Shaping a minibinder against NifW 1

The surface covered by this binder was a mostly helical face of nitrogenase-stabilizing/protective protein NifW 1 from Trichormus variabilis, together with an adjoining loop. It offered leucines and aromatic rings, interspersed with polar and charged side chains.

The target sequence was: MTKSLEEFKKLVDAEEYFKFFELDYDAKIVNVNRLHILKKFSQLISEIDTNYPDISAEEKLNQYSLALQSAYQVFLGSSPQEQKLFKVFKDKPKNVITLTELSSD

The 82-residue minibinder started as: PSMEEMAEEKEKYVLENIDLEALKKMMPKHGKAFQDYLKGKKSKDPKVKKRAIRMGMMMFMLLMKALKEMRERAKEEKGENQ

None of these binders was made or assayed, so every structure and effect on binding is a prediction. Each trial began from the parent sequence, meaning the best design up to that point.

Trial 1 combined the binder replacements H30→F and R73→E. H30 had touched target L66, Q69 and S70, hydrogen bonding to S70, while R73 lay against target V74 and F75. Predicted binding hardly changed, and neither replacement was kept. F30 occupied the same patch without the S70 bond, and E73 moved to target G77. A gain and a loss may have cancelled.

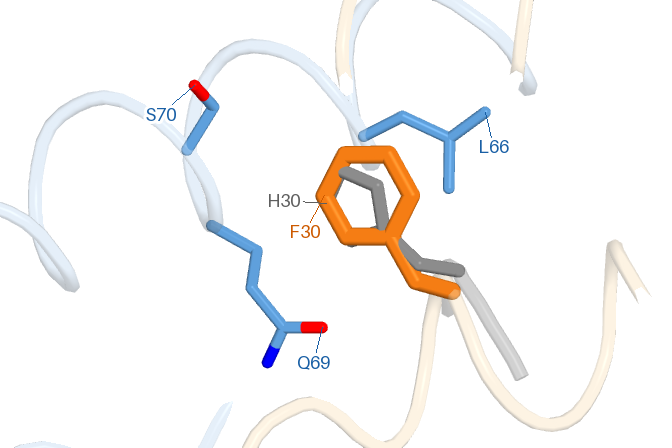
Binder H30→F beside target L66, Q69 and S70, with the old side chain gray, the new one orange and target residues blue. Throughout, dashed lines are the polar contacts of just the one model drawn; the description keeps to bonds found in a majority of the models.

Trial 2 made E69→M and E77→Q. E69 had formed a salt bridge with target K40, and E77 had hydrogen bonded to the target backbone at S78 and S79. The modelled interaction got weaker, so both were dropped. M69 still reached K40 but could not pair with its charge, and Q77 lost the S78 bond. Either loss could have mattered.

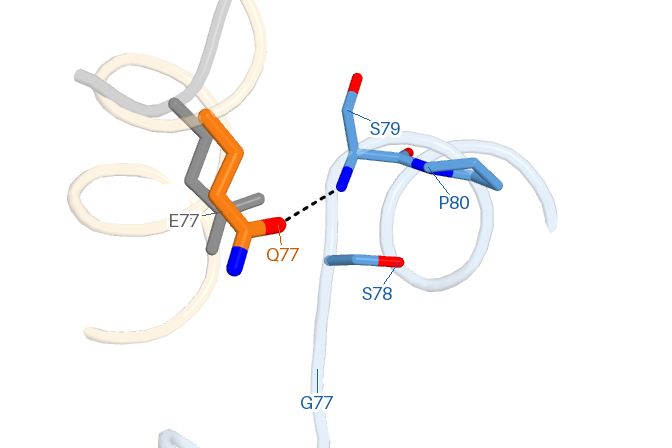
Binder E77→Q beside target G77, S78, S79 and P80.

In trial 3 came M70→N and R73→S. M70 had nestled among target S78, Q81 and L85, with R73 against target V74 and F75. The pair was predicted to impair binding severely and was discarded. N70 touched only V74, S73 held no lasting contact, and the binder shifted, giving up contacts with target F86 and K87. Shortening both side chains probably removed supporting packing.

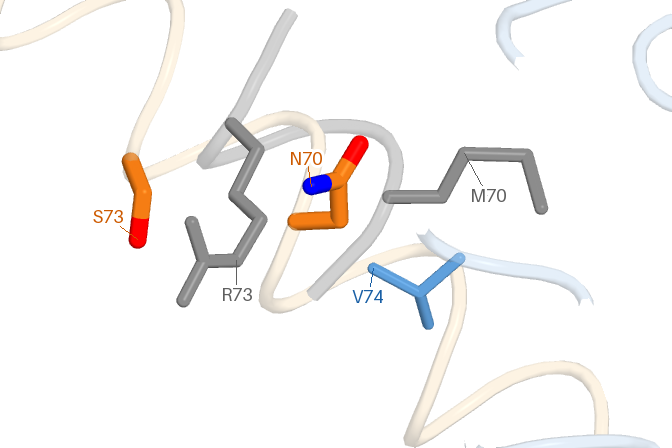
Binder M70→N and R73→S near target V74, with the old binder overlaid on the new pose.

Trial 4 tried A74→E, where the alanine had sat against target S78 and S79. The modelled interaction became far weaker, and the parent sequence stayed. E74 hydrogen bonded to S78, but the binder moved and lost its backbone bonds to target K87. In this sequence, a larger, charged residue seemed hard to accommodate.

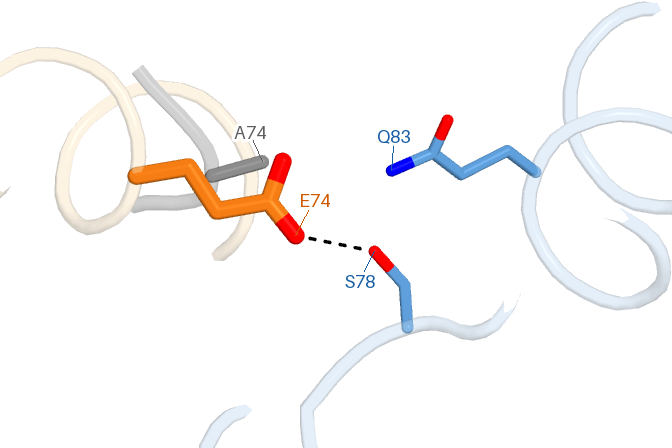
Binder A74→E near target S78 and Q83, with the old binder overlaid on the new pose.

Trial 5 paired that same A74→E with M61→N, whose methionine had touched target E47. Together they were predicted to improve binding, and both entered the parent sequence. N61 hydrogen bonded to target Y52, while E74 had no consistent partner. Comparison with trial 4 showed that N61 made the difference when E74 was present, although its new bond hardly explained so large a reversal.

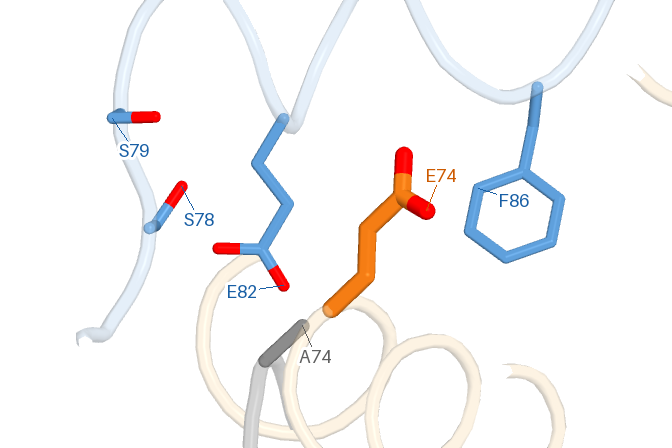
Binder A74→E near target S78, S79, E82 and F86.

Trial 6 introduced I18→D and M26→H. I18, in a binder loop, had rested on target L85 and F86, and M26, in the second helix, on target Q73, Q81 and E82. Predicted binding fell sharply, and the pair was rejected. The binder could not be placed reliably, so its contacts were unknown. A charge facing those hydrophobic residues was a plausible cause, but the histidine could have contributed.

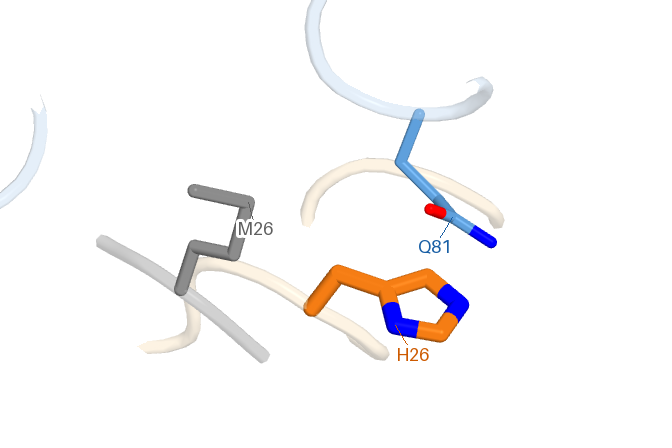
Binder M26→H near target Q81, with the old binder overlaid on the new pose.

Trial 7 made M26→Q and H30→F. The methionine had lain along target Q73, Q81 and E82, and the histidine along target L66, Q69 and S70. The modelled interaction got stronger, and both were carried forward. Q26 hydrogen bonded to the backbone of Q81, while F30 covered the histidine's patch. The new bond, the more hydrophobic ring, or both may have helped.

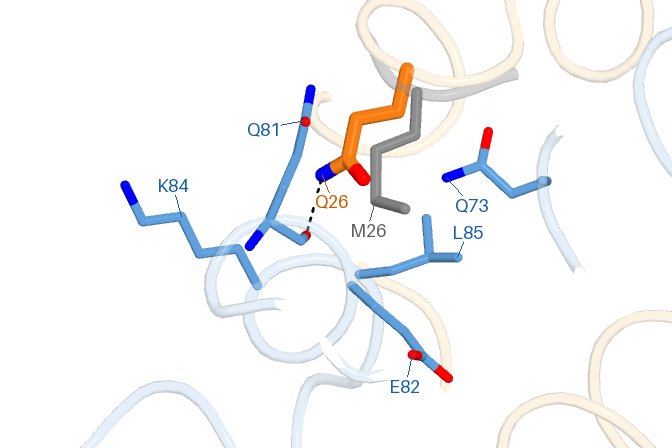
Binder M26→Q among target Q73, Q81, E82, K84 and L85.

Trial 8 changed just that ring, with F30→Q over target L66, Q69 and S70. This was predicted to impair binding, so phenylalanine remained. Q30 gained a hydrogen bond to S70 but packed only against L66, suggesting that broad coverage by a ring was worth more here than a polar bond.

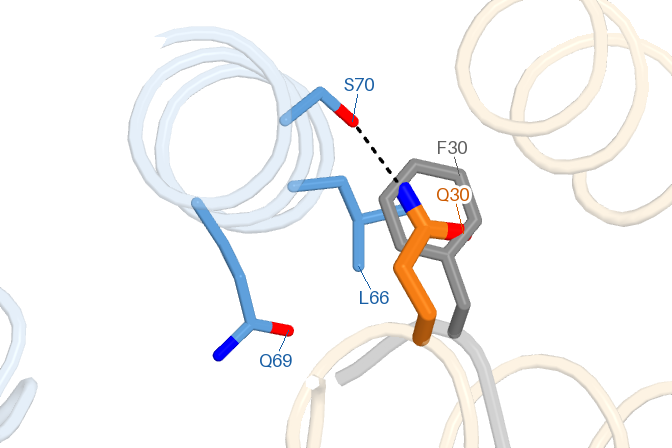
Binder F30→Q beside target L66, Q69 and S70.

Trial 9 turned to M58→F in the binder's fourth helix, where methionine had touched target Y52 and Q63. The modelled interaction weakened, and M58 stayed. The ring kept those neighbours and added target I48, but binder K65 lost its salt bridge to target E47. Perhaps a rigid ring disturbed the nearby fit where a flexible chain could adapt.

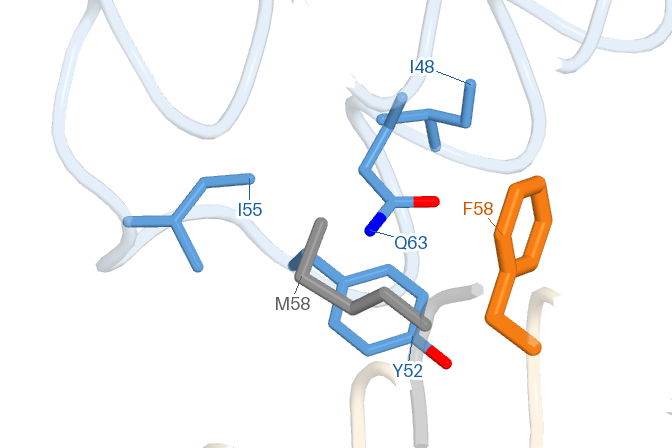
Binder M58→F among target I48, Y52, I55 and Q63.

Trial 10 combined M59→F and E74→I. M59 had leaned on target L66, and E74 had been near the like charge of target E82. Binding was predicted to suffer, and neither was retained. I74 reached target S78, Q83, F86 and F89, whereas F59 only grazed target Q63 and L66. Poorer packing around L66 may have outweighed the additions, though the replacements were not separated.

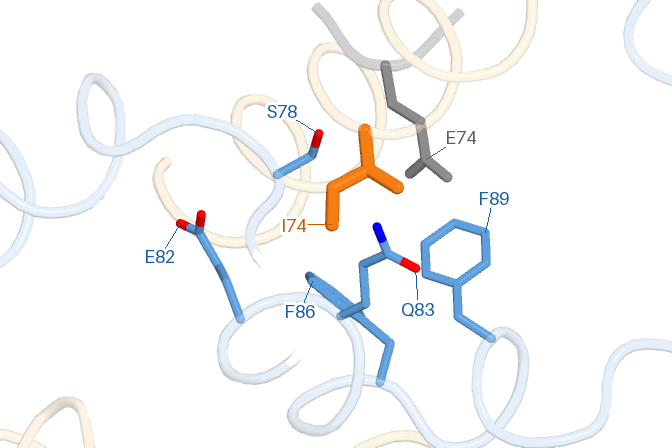
Binder E74→I among target S78, E82, Q83, F86 and F89.

Trial 11 brought M55→Q and R73→E. M55 had touched target E59, while R73 had covered target V74 and F75 and bonded to the V74 backbone. The modelled interaction was about as strong as before, leaving the parent sequence unchanged. Q55 hydrogen bonded to target E59, N62 and Q63, but E73 moved to target S78 and the binder shifted. Opposing effects were again possible.

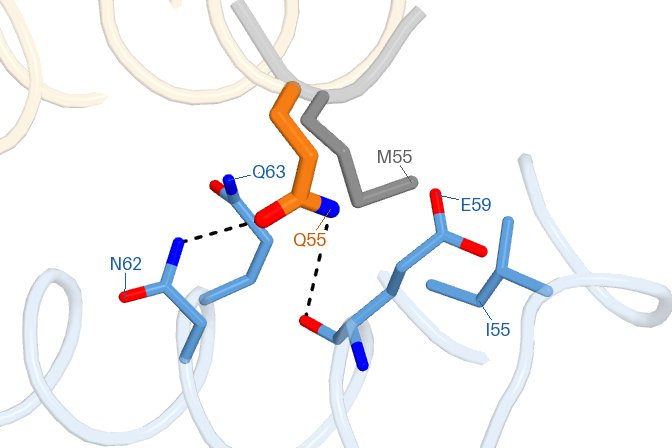
Binder M55→Q near target I55, E59, N62 and Q63, with the old binder overlaid on the new pose.

Trial 12 made M55→Q alone, replacing the same methionine beside target E59. It was predicted to improve binding and was adopted. Q55 kept that contact and hydrogen bonded to target N62 and Q63, so an amide apparently suited this polar patch. By comparison, R73→E had erased that benefit in trial 11.

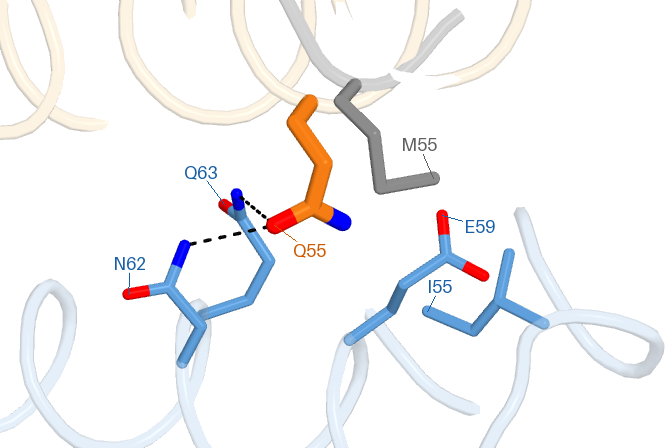
Binder M55→Q near target I55, E59, N62 and Q63.

Trial 13 joined F30→R with R73→E, changing the ring over target L66, Q69 and S70 and the arginine over target V74 and F75. The modelled interaction got much weaker, and both were set aside. No dependable bound arrangement emerged. Since earlier pairings with R73→E had been tolerated, a charge at position 30 probably added to the damage.

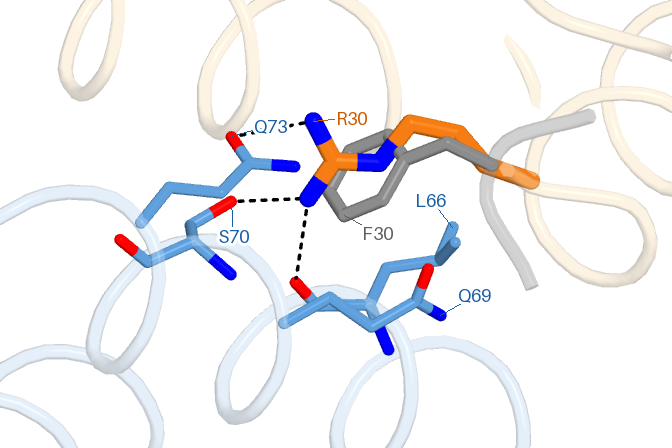
Binder F30→R near target L66, Q69, S70 and Q73.

Trial 14 made K32→E in the binder's third helix, where lysine had no persistent target contact. Predicted binding stayed about level, and the parent sequence stood. E32 found no partner either, probably explaining why the charge reversal mattered so little.

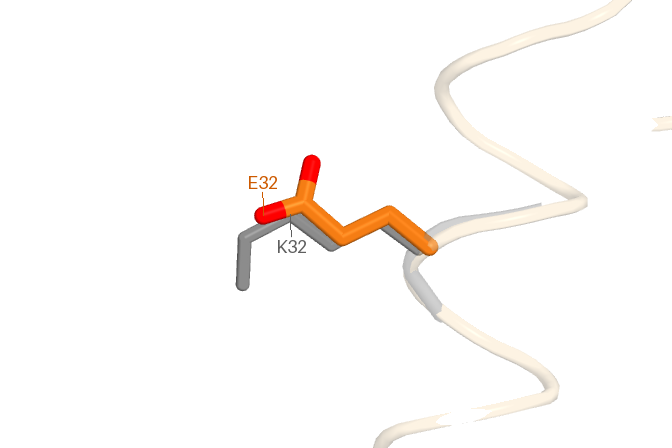
Binder K32→E, with no target residue close enough to be drawn.

The best design came from trial 12. It carried M26→Q, H30→F, M55→Q, M61→N and A74→E, and was predicted to bind far more strongly than the start.

Its sequence was: PSMEEMAEEKEKYVLENIDLEALKKQMPKFGKAFQDYLKGKKSKDPKVKKRAIRQGMMMFNLLMKALKEMREREKEEKGENQ

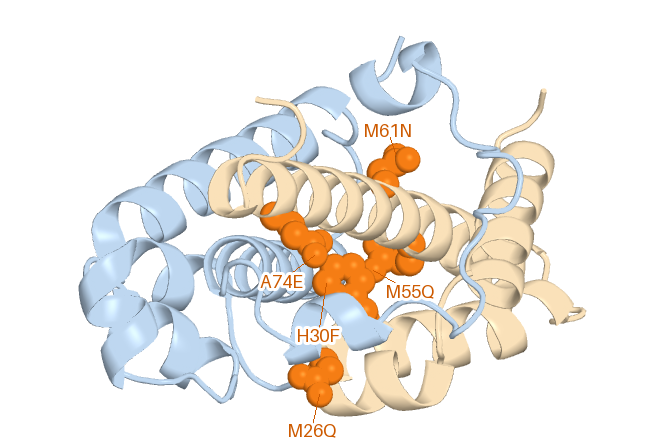
The whole final complex, with the target pale blue, the binder pale orange and side chains that differ from the start as orange spheres.

What, then, did this target want? The predictions favored an aromatic ring at binder position 30 over target L66, an amide at 55 for target N62 and Q63, and flexible methionines at 58 and probably 59. They also favored arginine over glutamate at 73, against target V74 and F75. Binder Q26, N61 and E74 improved predicted binding only in combinations, and N61 had no direct contact in the final model.

Less certain evidence, from paired replacements, supported keeping the binder's hydrophobic I18 and M70 and its acidic E69 and E77. The final model also retained bonds from the binder backbone to target L85 and K87. The predictions argued against charge at binder positions 18 or 30, short polar residues at 70 and 73 together, and E74 without N61.